# An antibody interface on a thyroglobulin type-1 domain

A leucine sits in one of the target's loops, offering a hydrophobic side chain and a backbone able to form hydrogen bonds. The target is a thyroglobulin type-1 domain-containing protein from Clupeocephala, possibly a single domain of it, and the binder is an antibody Fv. All structures and binding outcomes here were computed from models of the complex, and none was measured.

Target sequence: LTPNCEESKTSVTTGHPILGAYIPQCDAHGQYKTQQCHGSTGHCWCVDSTGQERAGTRTAPGTSSVDCDKPGEKVD

Starting antibody: VH: QVQLVQSGAEVKKPGASVKVSCKASGYNFTIGYISWVRQAPGQGIEWMGWIQPFQDVTNYAQKVQGRVTMTTDRSTSTAYMDLRSLRSDDTAVYYCARLGPDEDDYYGDYLGIAVWGQGTTVTVSS VL: DVVMTQSPLSLPVTLGQPASISCRSSQSLLSPLGDNYLNWFQQRPGQSPRRLIYKASTRASGVPDRFSGSGSGTDFTLKISRVEAEDVGFYYCMQTLQSPLTFGGGTKVEIK

Structure prediction before any mutation:
Amino acid sequence: LTPNCEESKTSVTTGHPILGAYIPQCDAHGQYKTQQCHGSTGHCWCVDSTGQERAGTRTAPGTSSVDCDKPGEKVD
Amino acid sequence: QVQLVQSGAEVKKPGASVKVSCKASGYNFTIGYISWVRQAPGQGIEWMGWIQPFQDVTNYAQKVQGRVTMTTDRSTSTAYMDLRSLRSDDTAVYYCARLGPDEDDYYGDYLGIAVWGQGTTVTVSS
Amino acid sequence: DVVMTQSPLSLPVTLGQPASISCRSSQSLLSPLGDNYLNWFQQRPGQSPRRLIYKASTRASGVPDRFSGSGSGTDFTLKISRVEAEDVGFYYCMQTLQSPLTFGGGTKVEIK
């Protein structure tokens, strides 16, 4: 079974967390927010309901992000 | 140039609280972590905790767990460390430090402290 | 917690001679990507710490090339090839692989 967003978040934030790890952002229902960002590097990307990255959506820090709520949006 | 500028020295009595500020400039404050450490007179460096401003996730050293709160204000790019129920053995110089990416490291796992604040002396005495 | 052990605690050195400081960790600092998350800091009297070395062997910008780091896994060394008067102070190793961040106890370098 695939861990949900809250399970994944708990996994990376408890015990002896690895510094610099990506920490999932979950909505009020415990599901992945459609946009995910890496708090240590500043990169952002779009995900499906399982947290899987949608190809072509990853943006570098300081650049405009993709609207993850629009299907098929990619970085220009 | 990245800078961390801390608030001024504090003299406190046991049982009081202290809140030290750490204003960041020269980088995107939401990227990386702010780590807090302290150094008692004549002693080594002791880690107190970190905060990740992007999600406000914190991790505190066990020795200060329950007495410390780390927060940020993104609108002013400022981190705060609030230490409560002060004791004489909390007398130390407190430093903030940026734990974040080295230059031009877009995809690497990095973790280093390239920049430290100037330090804030907190003296706890009767 | 990762315990960091430095030696020696005090290191008197003659000007122009080499100095060597050891740091051992209670567990490997090697990340899955092959980097050692071991850092060296210098703290001159009355000053904030200054980064010298990161990833065990990478010299930080602006740090003189007489400073070098080596080692992997659990055993690490900081070397100063020719000690200068400005090198007086405390030196600390620190791991940044995992929380809690932990420091070695420090090594006092002084000119004899």

Antibody residues are marked HC or LC for heavy or light chain and numbered sequentially along each. Unmarked residues belong to the target. At the start, that leucine, Leu19, lay against HC Trp50, HC Leu111 and LC Leu101, while CDR-H1 and CDR-H2 met the stretch from Cys37 to Gly42. Each design was built on the best one so far, called the reference, and compared with it.

## The heavy chain near Ile23, Gly39 and Ser40

The first design combined HC Gln52→Glu in CDR-H2 with HC Asp109→Gln in CDR-H3. The old glutamine grazed Ile23, Gly39 and Ser40, and the aspartate had no steady contact. As modelled, the pair was a gain for binding and became the reference. HC Glu52 packed on Gly39 while HC Gln109 stayed clear, suggesting that the glutamate mattered more, though this design could not separate them.

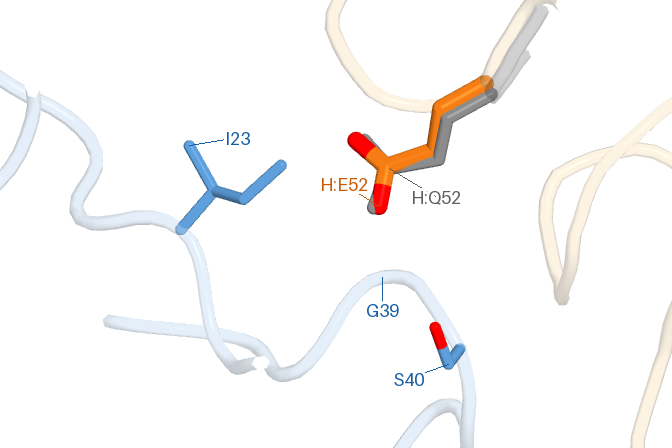
HC Gln52→Glu near Ile23, Gly39 and Ser40, with the old side chain gray, the new one orange and target residues blue. In every panel, a dashed line is a polar contact in that particular model; only those that persist from model to model count as bonds in the text.

HC Tyr33→Lys replaced a CDR-H1 ring that packed on Gly20 and hydrogen-bonded to its backbone. With lysine, the binder likely ranked above the reference in predicted binding, and the substitution was kept. The lysine packed on Leu19 and hydrogen-bonded to its backbone and to Ser40. HC Glu52 also gained a bond to Ser40. A long, flexible donor apparently suited the gap between two target loops.

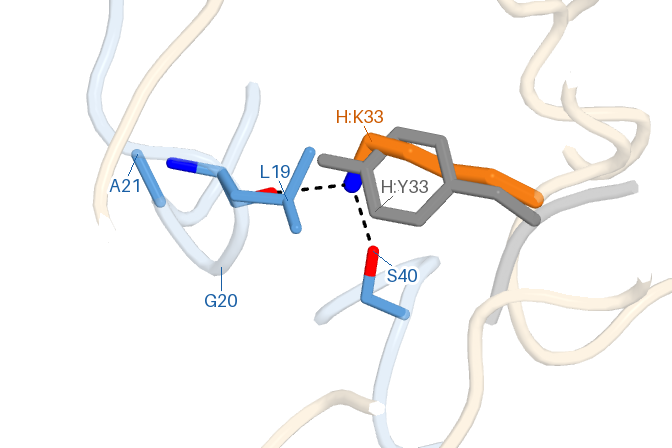
HC Tyr33→Lys beside Leu19, Gly20 and Ser40.

HC Glu52→Gln reverted a residue that now packed on Gly39 and bonded to both the backbone and side chain of Ser40. According to the prediction, this variant bound worse than the reference, so glutamate stayed. Glutamine only brushed Ile23 and Gly39. The two are similar in size, so the carboxylate was probably the better partner for the donors of Ser40.

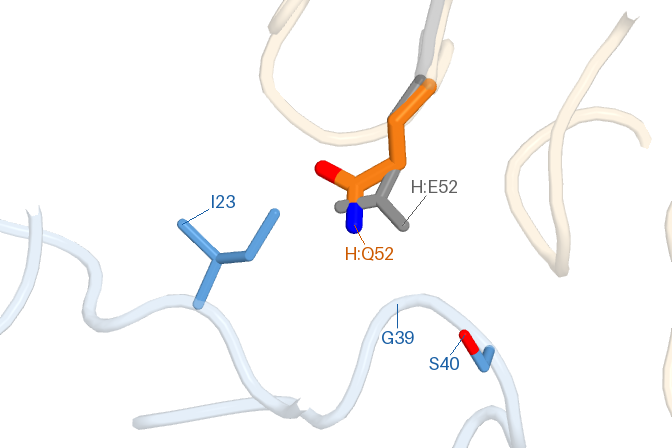
HC Glu52→Gln near Ile23, Gly39 and Ser40.

HC Val57→Trp came with HC Tyr106→Ile. The valine packed on Ile23, and the tyrosine skimmed His43. The pair was a predicted loss for binding and was dropped. Tryptophan reached Thr13, Pro17 and Ile23, while isoleucine made only glancing contacts. However, HC Gln55 lost its bonds to the Ile23 and Pro24 backbone, and HC Trp50 left Leu19. The larger ring may have displaced its neighbours.

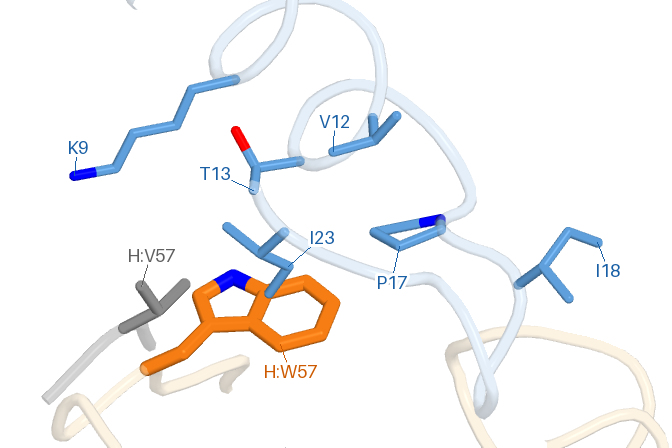
HC Val57→Trp among Thr13, Pro17 and Ile23.

HC Gly32→Asn added a side chain where the CDR-H1 backbone hydrogen-bonded to that of Gly39. With asparagine, the binder ranked far below the reference in predicted binding and was discarded. The model could not place it reliably on the target. So close an approach of two backbones probably left no room for a side chain.

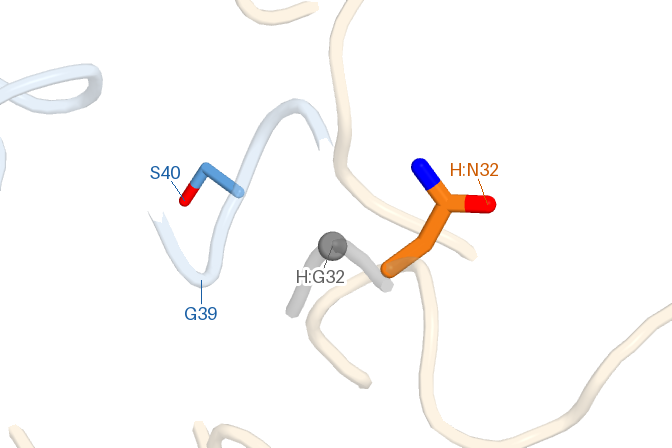
HC Gly32→Asn, laid onto the reference pose beside Gly39 and Ser40.

## The Leu19 loop and the rim of the site

LC Thr96→Lys changed a CDR-L3 residue that packed on Leu19. This variant was predicted to bind worse than the reference and was set aside. Lysine found no steady contact, and HC Leu99 also lost hold of Leu19. A long, charged side chain probably fit poorly beside this hydrophobic cluster.

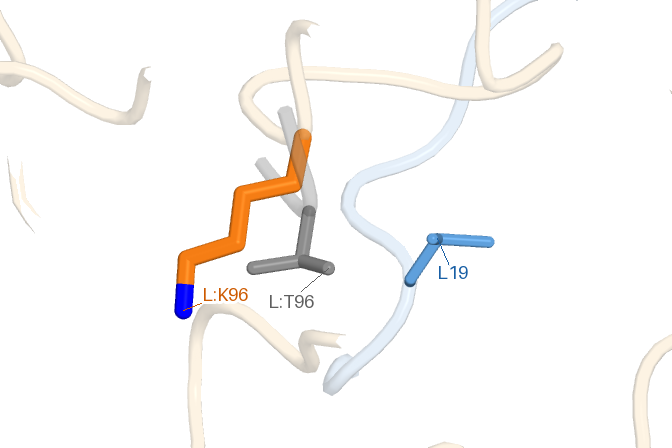
LC Thr96→Lys beside Leu19.

HC Asn59→Gln was paired with HC Tyr107→Asn. The asparagine had only grazed Thr13, and the tyrosine Thr41 and His43. In the model, the pair was a gain for binding and became the reference. HC Gln59 bonded to the Gly15 backbone and packed on Pro17, while HC Asn107 made no steady contact. Nearby, HC Val57 gained Thr13 and LC Leu97 gained Ile18. Glutamine's extra reach may have helped, but neither substitution was tested alone.

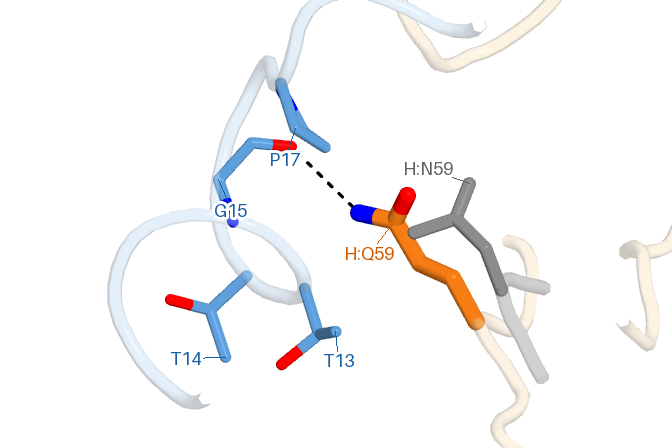
HC Asn59→Gln near Thr13, Gly15 and Pro17.

HC Asn28→Thr altered a CDR-H1 position with no steady target contact. The binder ranked alongside the reference in predicted binding, so the reference stood. Threonine also stayed clear of the target, which probably explains the indifference.

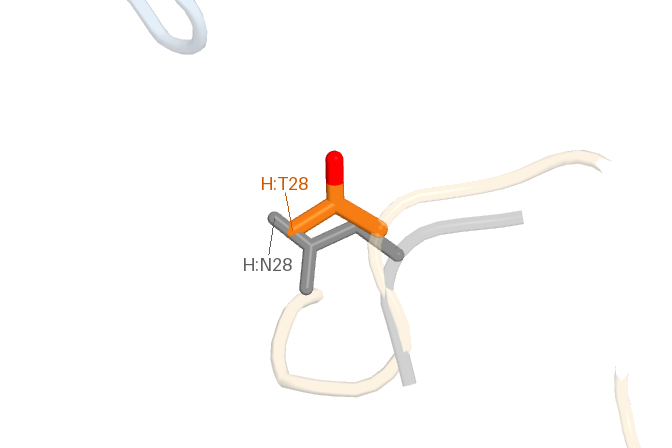
HC Asn28→Thr, with no target residue close enough to be drawn.

HC Gln55→Glu and HC Gln59→Asn changed two backbone-binding residues. The first had bonded to Ile23 and Pro24, and the second to Gly15 while packing on Pro17. According to the prediction, the variant bound about as well as the reference, and it was not adopted. HC Glu55 packed on Gln25 and formed a salt bridge with the target's Lys33, while HC Asn59 only brushed Thr13 and Pro17. The salt bridge may have offset the lost bonds.

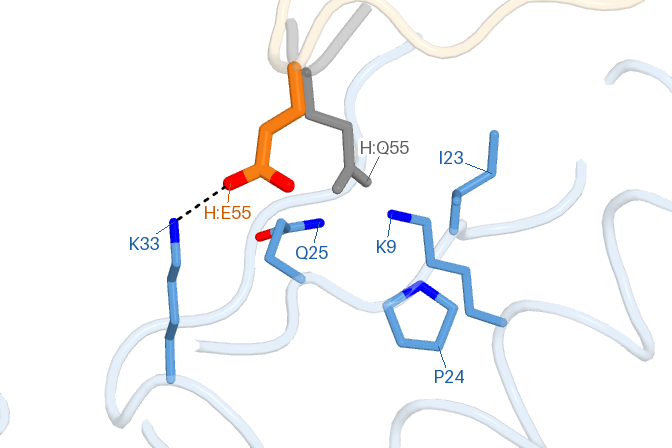
HC Gln55→Glu near the target's Ile23, Pro24, Gln25 and Lys33.

HC Phe54→Ile accompanied HC Gly108→Asn. The ring covered Gln25, Cys37 and Gly39, and the glycine just reached Thr41. The pair was a large predicted loss for binding and was dropped. Isoleucine kept Cys37 and Gly39 but lost Gln25, and the asparagine had no steady partner. A branched side chain may have covered this patch less well, or CDR-H3 may have needed glycine's flexibility.

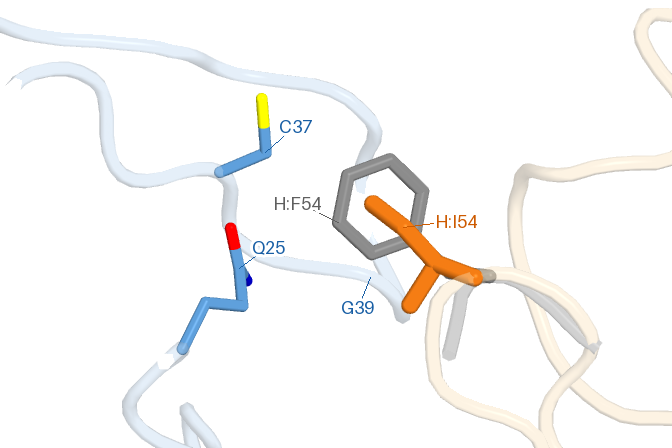
HC Phe54→Ile against Gln25, Cys37 and Gly39.

HC Asn28→Thr returned at its noncontacting position, together with LC Thr96→Asn, which replaced the threonine against Leu19. With both, the binder likely ranked above the reference in predicted binding, and both were carried forward. HC Thr28 had been neutral alone, which pointed to LC Asn96. Yet the asparagine hardly met Leu19, so the contacts did not explain the gain.

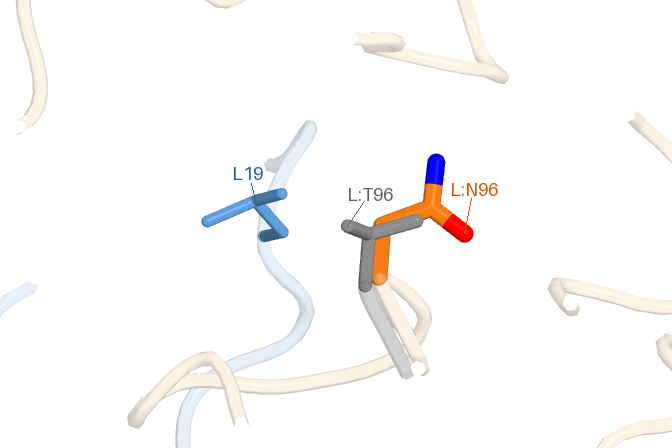
LC Thr96→Asn beside Leu19.

HC Gln109→Tyr changed a residue that by now grazed Gly20. The variant was predicted to bind worse than the reference and was not kept. Tyrosine made the same faint contact, while HC Trp50 lost its packing on Ile23. The added bulk brought no new contact and may have shifted the fit.

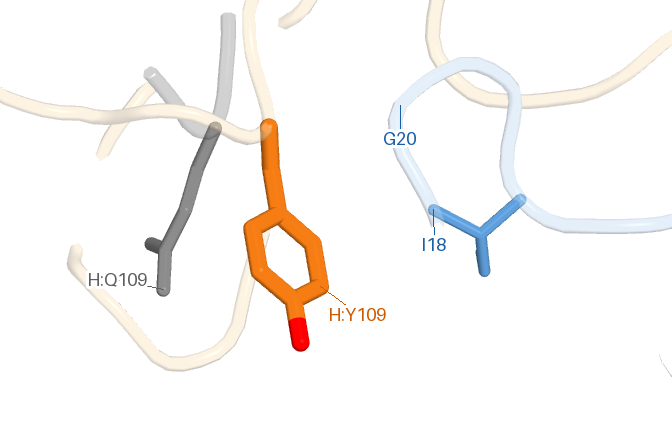
HC Gln109→Tyr near Ile18 and Gly20.

## The stretch from Cys37 to Gly42

HC Ile31→Lys came with HC Asn107→Arg. The isoleucine packed on Thr41 and Gly42, and the asparagine skimmed Thr41. As modelled, the pair was a large loss for binding and was discarded. No dependable pose emerged. Two long, positive side chains may have been hard to accommodate near Thr41, though either could have been responsible.

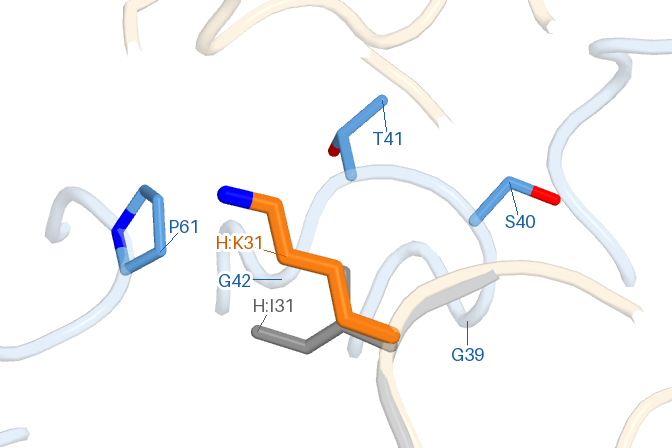
HC Ile31→Lys, laid onto the reference pose near Thr41, Gly42 and Pro61.

HC Ile31→Thr changed the same contact with Thr41 and Gly42, alongside HC Tyr106→Met at the ring that skimmed His43. With these, the binder ranked below the reference in predicted binding, and neither was kept. Threonine only brushed Gly39 and Ser40, and methionine had no steady contact. Despite new CDR-H3 contacts with Ile18 and Gly20, HC Lys33 and HC Glu52 each lost a bond to Ser40. Isoleucine's hydrophobic packing may have steadied this region, though the loss of the tyrosine could also have contributed.

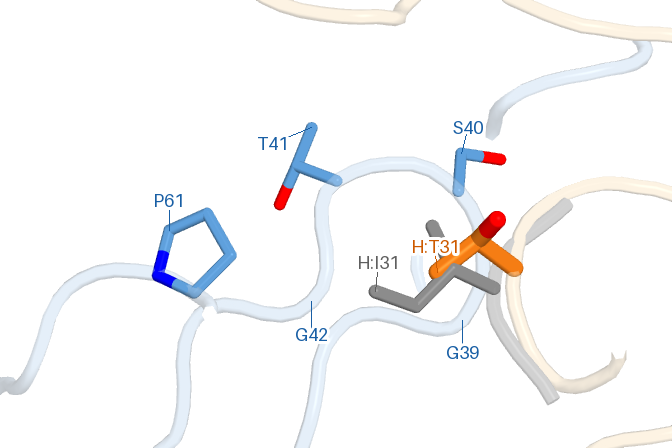
HC Ile31→Thr near Gly39, Ser40, Thr41 and Gly42.

HC Lys33→Ala truncated the side chain that bonded to Ser40 and the Leu19 backbone. According to the prediction, this variant bound far worse than the reference, so lysine stayed. Alanine made no steady contact, and packing on Thr13, His16 and Ile23 was lost elsewhere. The bridge between the two loops probably helped seat the whole antibody.

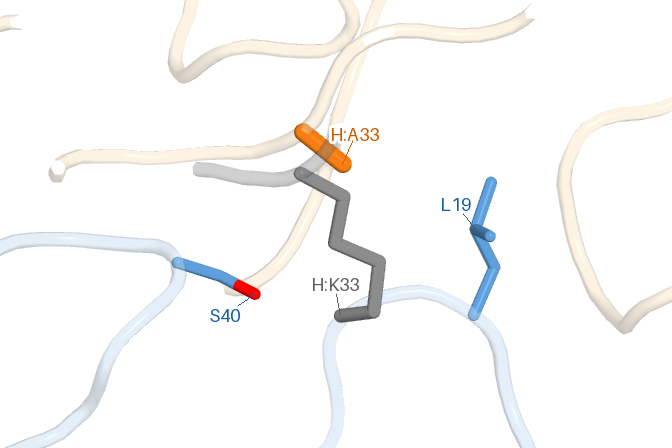
HC Lys33→Ala near Leu19 and Ser40.

HC Phe54→Tyr added a hydroxyl to the ring on Gln25, Cys37 and Gly39. The substitution was a predicted loss for binding and was dropped. Tyrosine kept all three contacts, but HC Trp50 lost Ile23 and HC Gln59 lost Pro17. The ring's own contacts did not explain the result, although the hydroxyl may have nudged CDR-H2.

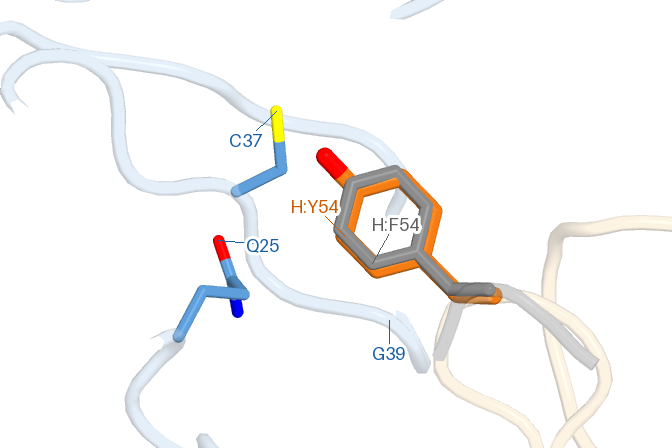
HC Phe54→Tyr against Gln25, Cys37 and Gly39.

HC Gly32→Tyr was combined with LC Asn96→Thr. The glycine bonded backbone to backbone with Gly39, and the asparagine grazed Leu19. With both, the binder ranked far below the reference in predicted binding and was discarded. Again the pose was unresolved. Earlier references had carried LC Thr96, so crowding at HC position 32 was the likelier cause.

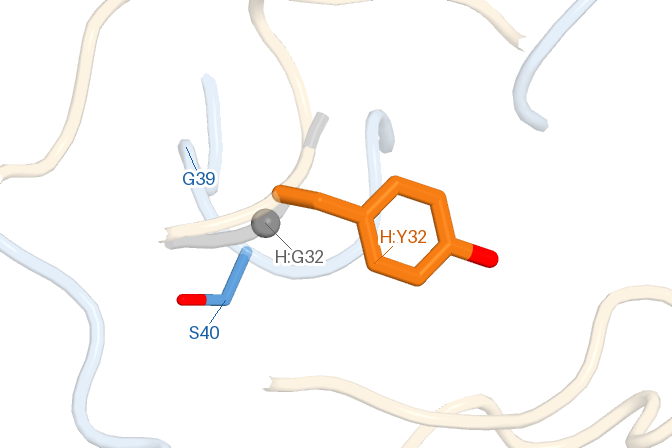
HC Gly32→Tyr, laid onto the reference pose beside Gly39 and Ser40.

## The whole interface

The best design was the one that introduced HC Thr28 and LC Asn96. It also carried HC Lys33, Glu52, Gln59, Asn107 and Gln109. Its interface was modelled with confidence, and it was predicted to bind far better than the starting antibody.

Final antibody: VH: QVQLVQSGAEVKKPGASVKVSCKASGYTFTIGKISWVRQAPGQGIEWMGWIEPFQDVTQYAQKVQGRVTMTTDRSTSTAYMDLRSLRSDDTAVYYCARLGPDEDDYNGQYLGIAVWGQGTTVTVSS VL: DVVMTQSPLSLPVTLGQPASISCRSSQSLLSPLGDNYLNWFQQRPGQSPRRLIYKASTRASGVPDRFSGSGSGTDFTLKISRVEAEDVGFYYCMQNLQSPLTFGGGTKVEIK

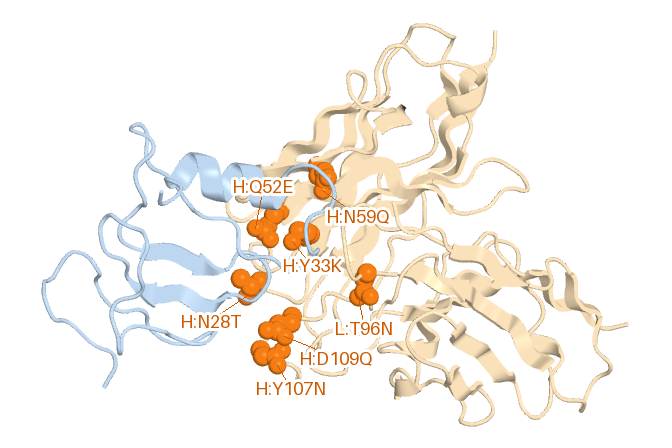
The final complex, with the target pale blue, the antibody pale orange and side chains that differ from the start as orange spheres.

The predictions favored a binder that held the Leu19 and Ser40 loops together. That called for a long donor at HC Lys33, a carboxylate at HC Glu52, and HC Gly32 fitting closely against Gly39. On either side, they favored hydrophobic cover from HC Phe54 and, less certainly, HC Ile31.

Leu19 was cupped by HC Leu99, HC Leu111 and LC Leu101, while LC Leu97 and LC Ser99 paired with its loop's backbone, although none of these was varied. Beside them, asparagine was preferred at LC position 96. HC Gln55 and HC Gln59 supplied further bonds to the target's backbone, but could be exchanged together for glutamate and asparagine without a clear cost.

The predictions disfavored adding a side chain at HC position 32, truncating HC Lys33, placing lysine at LC position 96, and using tyrosine at HC position 54 or 109. Paired substitutions also cautioned against bulk at HC position 57 and long, positive side chains near Thr41.